Q: How does a small helical binder grip a site where greasy and aromatic side chains lie among charged ones? The target is a pectinesterase inhibitor domain-containing protein from Lamiales, and the binder has 66 residues.

Target: MGIFRRLPLYITLAAVVFTFLPSPPFPSAAAAADGKLNLATQVCKNTPNPNFCRAVVFSDPRAADADRVVLAYIVFGQTYVNTTSTQTYIASKIKSIEASGGGESGELKGLRKCRAYYEEANRTLIHDMLQNLDSESYYGFDKASVNVEDQARACRKDLGGASPMTEKNDDLIELAKICYAVSLLFPYGG

Starting binder: MERMLDILQKLLSSEGVEVTPEQRQKLREAFEEAKRENGPEGPFKAFIRLINIPEFYEALKEFLKE

Here is the predicted structure of the unmutated complex.
Amino acid sequence: MGIFRRLPLYITLAAVVFTFLPSPPFPSAAAAADGKLNLATQVCKNTPNPNFCRAVVFSDPRAADADRVVLAYIVFGQTYVNTTSTQTYIASKIKSIEASGGGESGELKGLRKCRAYYEEANRTLIHDMLQNLDSESYYGFDKASVNVEDQARACRKDLGGASPMTEKNDDLIELAKICYAVSLLFPYGG
Amino acid sequence: MERMLDILQKLLSSEGVEVTPEQRQKLREAFEEAKRENGPEGPFKAFIRLINIPEFYEALKEFLKE
């Protein structure tokens, strides 16, 4: 009885409350061993870091049998989740620095720029990628993927090489390259 | 709405979890509630997180097995 009434809660929590949850850790590449040719394997061959790609993509057990649309939901969706997790970190860090009276530190200025870059990455992932999958408008995923990568690179340039933002920016750069490889499955919008 | 439900059902079916028409209607109602609470993009963002965050997806699967 109570479980049925809680399904709206799960969906609402997913949309609102759990936006702050970190991305799942990536499994080791050895756990993703699959000798069978599939679209996910083809995608990972088209990335500059195939081991990272296989670790990310095959951490999802649904990837091995995915068609191009399901695979795009998985990869674009994982990238969106990662982007929102980083946005949460950036917002929290800015708030912490402002509360401590940090003023106009170089770190605060860099984080404010990164906030804008990650907002643009989020917009691109939702509006130019995932919503277009949903509407079956398969154009421009390659350009959108490059735009997401460019936002992470811009943040890295403006903020510098401090942990954990270095790792978060590098992860988004690599995820965006997987998104680009997925986009090659949609050469003419469909 | 219907395409989100189609994709969700396809993913569940690939793992041996079947969705009855009654369960599909209840999922639809839950996404409509998310729309009321979080605006017109709420259900879609929730759907993307639901299928990509293992804890949420497992909770959905357990809910459907009751």
């Amino acid at each position: 009885m109570g479980i049925f009434r809680r399904l709206p809660l799960y969906i609402t929590l997913a949309a609102v409350v759990f936006t702050f949850l970190p991305s799942p850790p990536f499994p080791s590449a050895a756990a993703a061993a699959d000798g069978k040719l599939n679209l996910a394997t083809q995608v990972c061959k088209n990335t500059p870091n195939p081991n990272f790609c296989r670790a990310v993509v095959f951490s999802d057990p649904r990837a091995a049998d995915a068609d191009r649309v399901v695979l795009a939901y998985i990869v674009f969706g994982q990238t969106y989740v990662n982007t929102t997790s980083t946005q949460t970190y950036i917002a929290s860090k800015i708030k912490s620095i402002e509360a401590s009276g940090g003023g106009e530190s170089g770190e605060l200025k860099g984080l404010r720029k990164c906030r804008a870059y990650y907002e643009e990455a989020n917009r691109t992932l939702i509006h130019d990628m995932l919503q277009n999958l949903d509407s079956e408008s398969y154009y421009g995923f390659d350009k959108a993927s490059v735009n997401v990568e460019d936002q992470a690179r811009a943040c890295r340039k403006d903020l510098g090489g401090a942990s954990p933002m270095t790792e978060k920016n590098d992860d988004l750069i690599e995820l965006a390259k997987i998104c680009y490889a997925v986009s090659l499955l949609f050469p003419y919008g469909g | 709405m219907e395409r989100m439900l189609d994709i969700l059902q396809k993913l569940l079916s690939s793992e041996g979890v079947e969705v009855t028409p009654e369960q599909r209607q209840k999922l639809r109602e839950a996404f409509e509630e998310a729309k009321r609470e979080n605006g017109p993009e709420g259900p879609f963002k929730a759907f993307i997180r639901l299928i990509n965050i293992p804890e949420f997806y497992e909770a959905l699967k357990e809910f459907l097995k009751e």

A: It has to cover nonpolar surface without stranding charges away from water or a partner. All structures and outcomes here are computed, not measured.

Q: In the first round, is Ile7→Trp + Ala30→His an improvement or a regression?

A: A large predicted regression. In helix 1, Trp7 meets target Tyr73 as isoleucine does. In helix 2, Ala30 nestles against target Leu7, Pro8 and Ile11, but the larger, more polar histidine finds no stable partner. The binder shifts, and its Lys10 loses a salt bridge to target Asp67. Either mutation may add too much bulk.

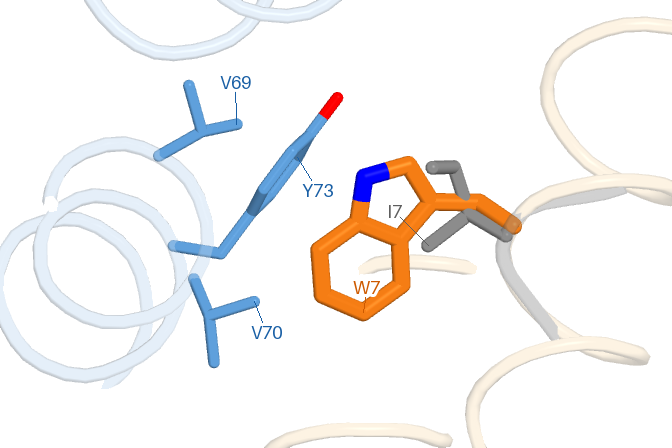
Ile7→Trp, with the old side chain in gray overlaid on the new pose, the new one in orange, and target Val69, Val70 and Tyr73 in blue. Only one of the repeated predictions is pictured each time, with dashes for its possible hydrogen bonds; the text follows the consensus of the predictions, so the two can differ.

Q: What would you expect from Ile51→Glu + Phe56→Leu?

A: Expect much weaker binding, with no reliable placement of the binder. Ile51 in helix 3 normally rests on target Tyr73, and Phe56 in helix 4 on target Ala14, Phe18 and Leu21. Burying a charge could be costly, though the lost ring may contribute.

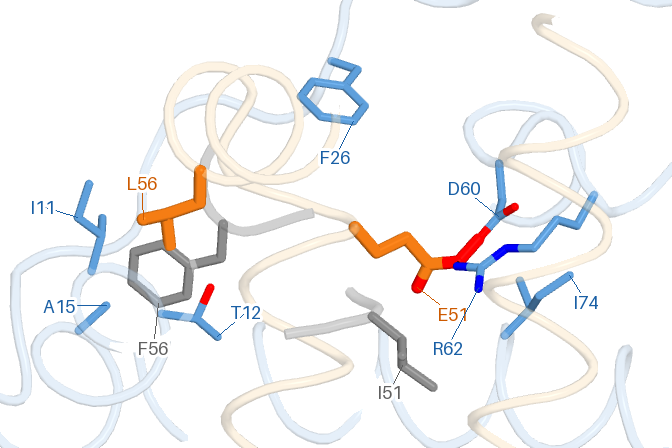
Ile51→Glu + Phe56→Leu, with target Ile11, Phe26, Arg62 and Ile74.

Q: Is Ser14→Leu + Tyr57→Phe harmful or helpful?

A: Very helpful, the predictions suggest, making this the best design so far. Ser14 in helix 1 has no lasting contact, whereas leucine lies against target Arg62 and Asp65, and neighboring binder Glu15 gains a salt bridge to that arginine. In helix 4, Phe57 only grazes it, where tyrosine sits closer. Leucine may cover the arginine's hydrocarbon stem, but neither mutation is tested alone.

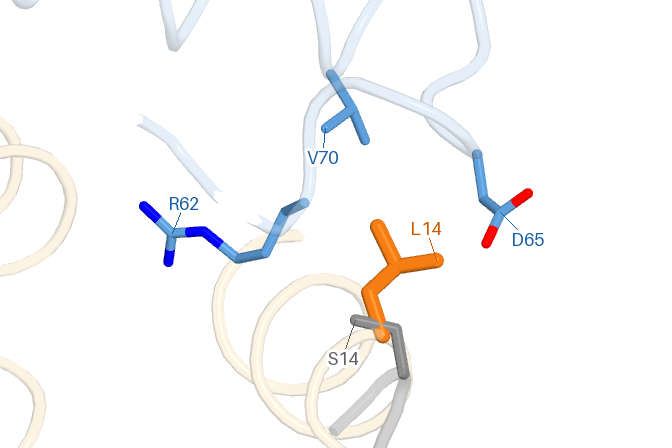
Ser14→Leu, with target Arg62, Asp65 and Val70.

Q: Does adding Asn38→Leu strengthen the hold?

A: No, predicted binding gets much weaker. This helix 2 position goes from brushing target Thr12 to resting on it, but binder Arg3 loses its hydrogen bond to the backbone of target Leu133, and binder Phe56 leaves target Phe18. Losses elsewhere seem to outweigh the local gain.

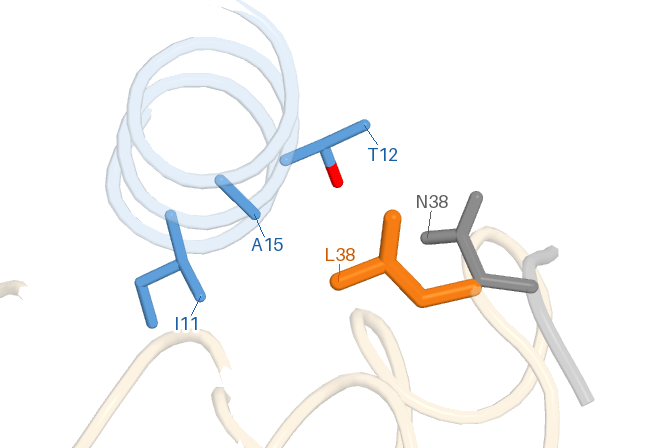
Asn38→Leu, with target Ile11, Thr12 and Ala15.

Q: How would you tag Ala59→Ile: better, worse or tie?

A: Far worse, as modelled. Either side chain reaches target Tyr10 from helix 4. Binder Asn38 gains a hydrogen bond to target Thr12, while binder Arg3 loses its bond to target Leu133. These changes hardly explain so large a drop.

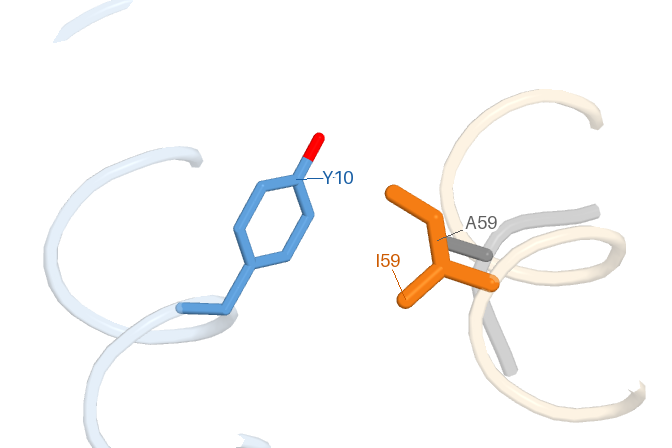
Ala59→Ile, with target Tyr10.

Q: Would Asn38→Leu + Phe56→Tyr + Ala59→Glu count as affinity maturation?

A: Yes, predicted affinity rises, and all three are carried forward. The binder repositions: Leu38 now meets target Ala14 and Phe18, Tyr56 trades target Phe18 for Val16 and Leu21, and Glu59 leaves target Tyr10, presumably for water. Leu38 fares badly alone, so its effect seems to depend on the accompanying mutations and the pose.

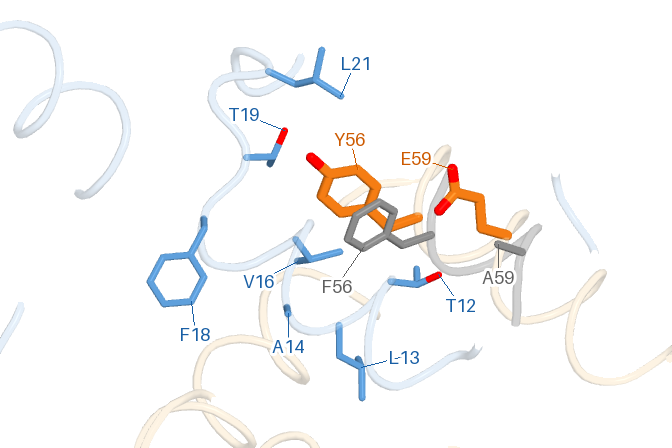
Phe56→Tyr + Ala59→Glu, with target Ala14, Val16, Phe18 and Leu21.

Q: Is Met4→Arg + Phe44→Gln an improvement or a regression on that design?

A: A large regression in computed binding. In helix 1, Arg4 turns a glancing contact with target Asp134 into a salt bridge. In helix 3, Gln44 hydrogen-bonds to target Asp134 and the Leu130 backbone, replacing a ring that covers target Leu130, Gln131 and Asp134. The pose also moves. New polar bonds must repay the cost of shedding water, and may not make up for the ring.

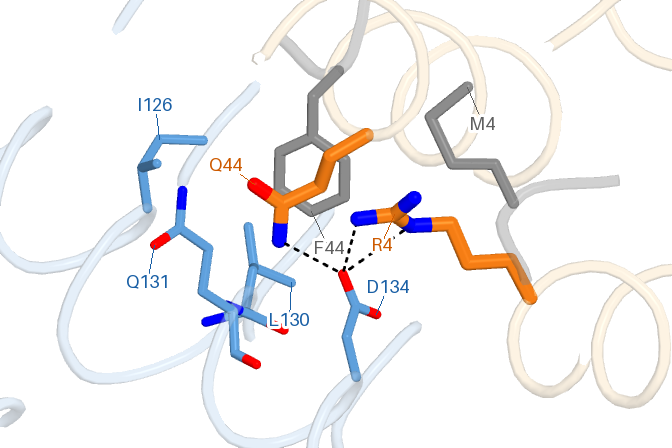
Met4→Arg + Phe44→Gln, with target Ile126, Leu130, Gln131 and Asp134.

Q: What should I expect from Pro43→Phe?

A: Expect stronger binding, probably; it becomes the best design so far. Neither residue keeps a steady hold on the target, but the binder resettles, bringing its Phe44 onto target Ile126 and its Lys45 onto target Tyr80. Proline constrains the backbone, so replacing it may help indirectly by changing how helix 3 sits.

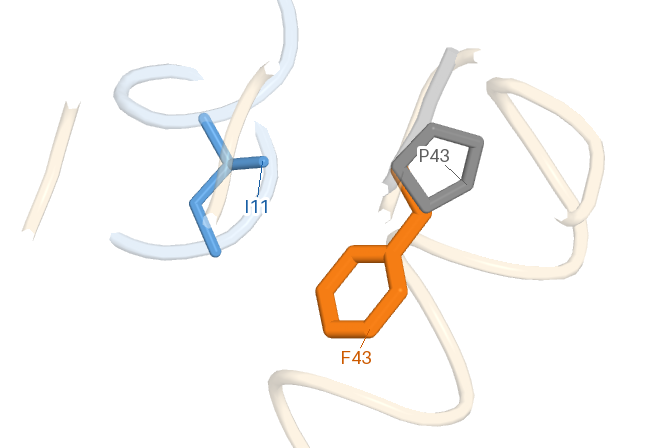
Pro43→Phe, with target Ile11.

Q: Is Ile53→Gln + Tyr56→Met harmful or helpful?

A: Neither, by prediction, so the pair is not kept. Loop residue Ile53 leans on target Val81, which glutamine only skims. Tyr56 now lies on target Ala14 and Phe18, and methionine retains just Ala14. A new hydrogen bond from binder Asn52 to the backbone of target Tyr73 may compensate.

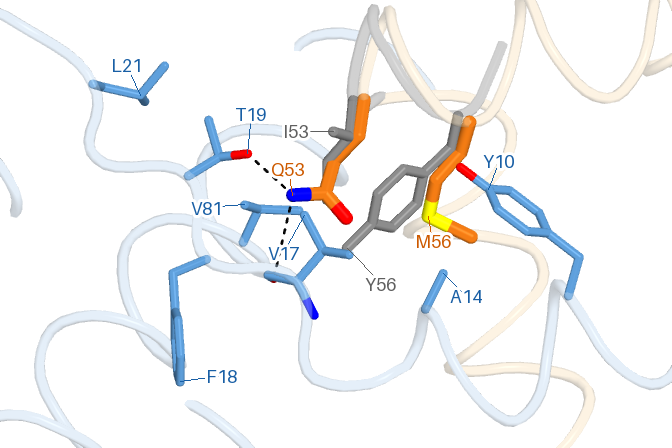
Ile53→Gln + Tyr56→Met, with target Ala14, Phe18, Thr19 and Val81.

Q: Does Phe44→Glu + Asn52→Met tighten the grip?

A: No, modelled binding weakens. In helix 3, Met52 extends asparagine's contact with target Gly77 to Ile74 and Gln78. However, Glu44 puts a negative charge beside target Asp134, and binder Ile51 comes off target Tyr73. Repulsion is a plausible cause, though this round does not isolate it.

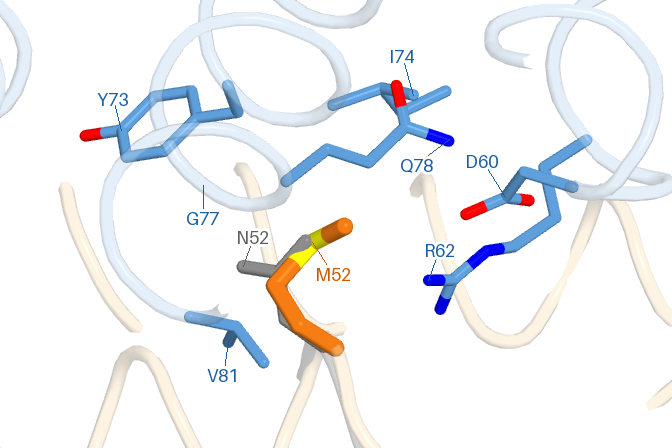
Asn52→Met, with target Tyr73, Ile74, Gly77 and Gln78.

Q: Better, worse or tie for Leu14→Met + Arg49→Gln + Asn52→Ile?

A: A predicted tie, so nothing is carried forward. Met14 adds target Val70, and Ile52 adds target Ile74, Gln78 and Val81. In helix 3, Gln49 gives up arginine's hydrogen bond to the backbone of target Ala15, and Ile51 again leaves target Tyr73. Gains and losses may cancel.

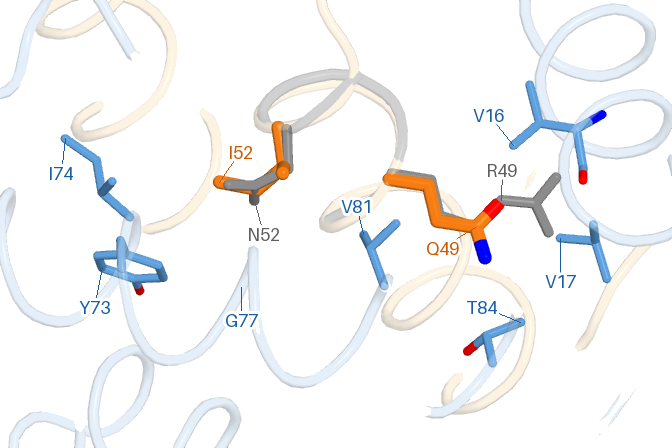
Arg49→Gln + Asn52→Ile, with target Ile74, Gly77, Val81 and Thr84.

Q: Would Arg49→Gln + Asn52→Ser mature affinity?

A: No, computed affinity stays flat, and the design is unchanged. Serine touches target Gly77 just as asparagine does. Gln49 again lacks the bond to target Ala15, this time without extra packing at binder position 52, which suggests that bond is dispensable.

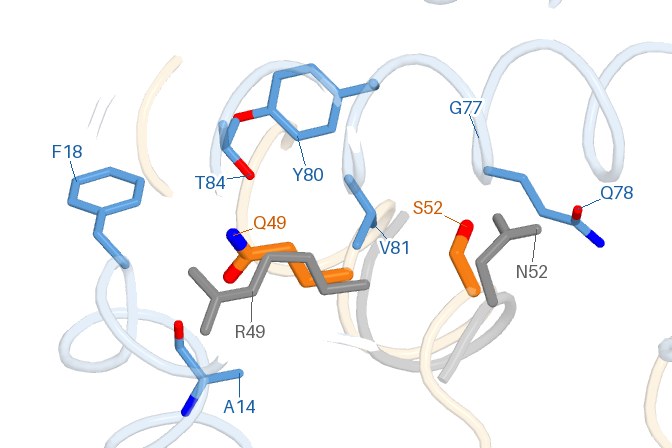
Arg49→Gln + Asn52→Ser, with target Gly77, Tyr80, Val81 and Thr84.

Q: Is Leu14→Met + Lys45→Gln + Tyr56→Ala an improvement or a regression?

A: Neither; it is predicted to perform on par and is not kept. Met14 reaches further, to target Ala66 and Val70, and Gln45 preserves lysine's contacts with target Tyr80 and Ile126. Ala56 lets go of target Ala14 and Phe18, so the ring appears expendable in this combination.

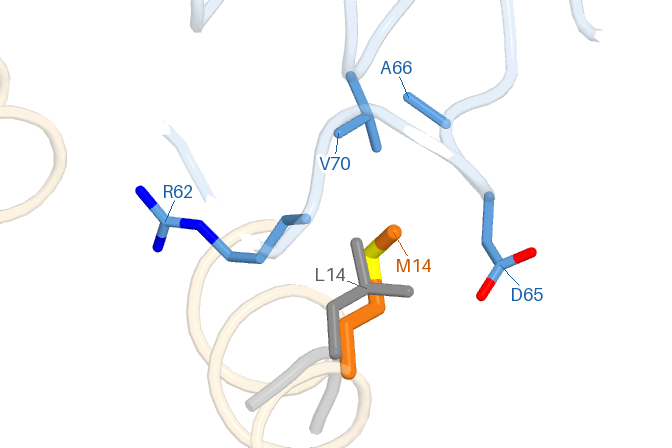
Leu14→Met, with target Arg62, Asp65, Ala66 and Val70.

Q: What would you expect of Glu15→Gln + Arg49→Asn + Asn52→Tyr?

A: Expect far weaker binding. Neutral Gln15 still touches target Arg62 but cannot form the salt bridge, and Asn49 loses the bond to target Ala15. Tyr52 spreads beyond target Gly77 to Pro24, Gln78 and Val81, while binder Ile51 and Ile53 lose their packing. Lost charge pairing and crowding could both matter.

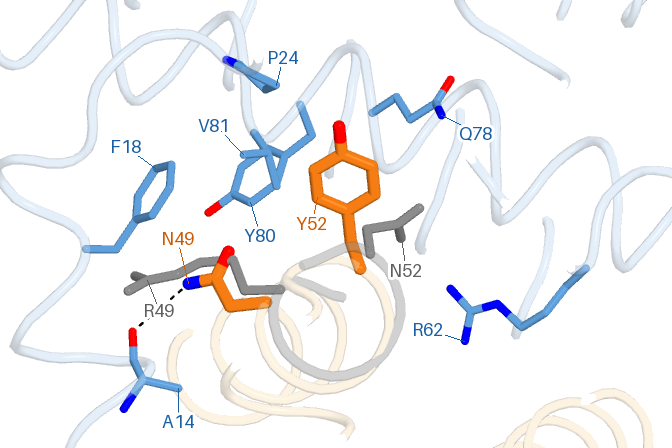
Arg49→Asn + Asn52→Tyr, with target Pro24, Gln78, Tyr80 and Val81.

Q: Is Glu15→Tyr alone harmful or helpful?

A: Harmful, according to the prediction. Tyrosine lies against target Phe26, Pro61 and Arg62 but sacrifices glutamate's salt bridge to that arginine. A complementary charge seems worth more here than broader contact.

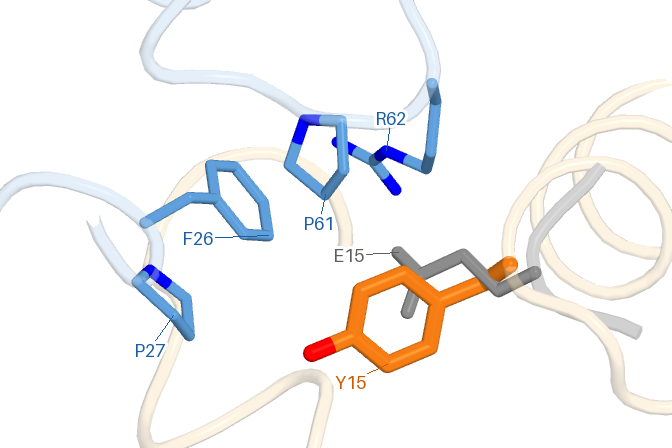
Glu15→Tyr, with target Phe26, Pro27, Pro61 and Arg62.

Q: Which design ranks highest overall?

A: The one carrying Ser14→Leu + Asn38→Leu + Pro43→Phe + Phe56→Tyr + Tyr57→Phe + Ala59→Glu. It is predicted to bind far better than the start, with a confidently modelled interface.

Its sequence: MERMLDILQKLLSLEGVEVTPEQRQKLREAFEEAKRELGPEGFFKAFIRLINIPEYFEELKEFLKE

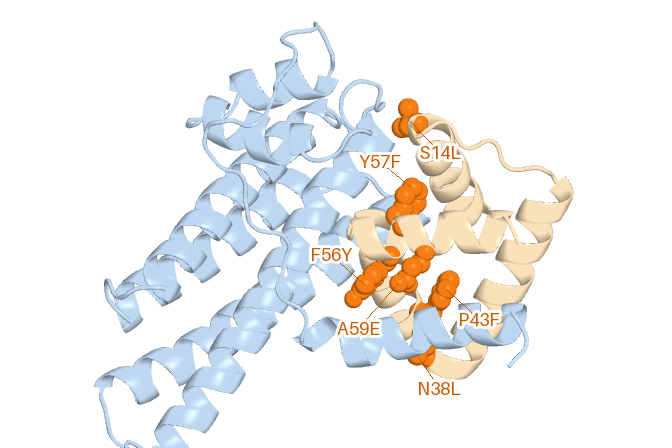
The whole complex, with the target pale blue, the binder pale orange, and side chains that differ from the start as orange spheres.

Q: So what does this target want from a binder?

A: Around target Arg62, the predictions favor leucine or methionine at binder position 14 and a negative charge at 15. Along helix 3, they favor hydrophobic packing: Phe44 on target Ile126 and Leu130, and Ile51 on target Tyr73, though both are varied only alongside other mutations. Binder Ile7 and Ile48 also rest on that tyrosine, and binder Lys10 pairs with target Asp67. Phenylalanine is preferred to proline at binder position 43, apparently for its effect on the pose.

Binder positions 45, 49, 53 and 56 look more tolerant, and 52 accepts serine or isoleucine in the combinations tried. The predictions argue against an acid facing target Asp134, against giving up the salt bridge to target Arg62, and against judging a larger side chain by its own contacts without checking what is lost elsewhere.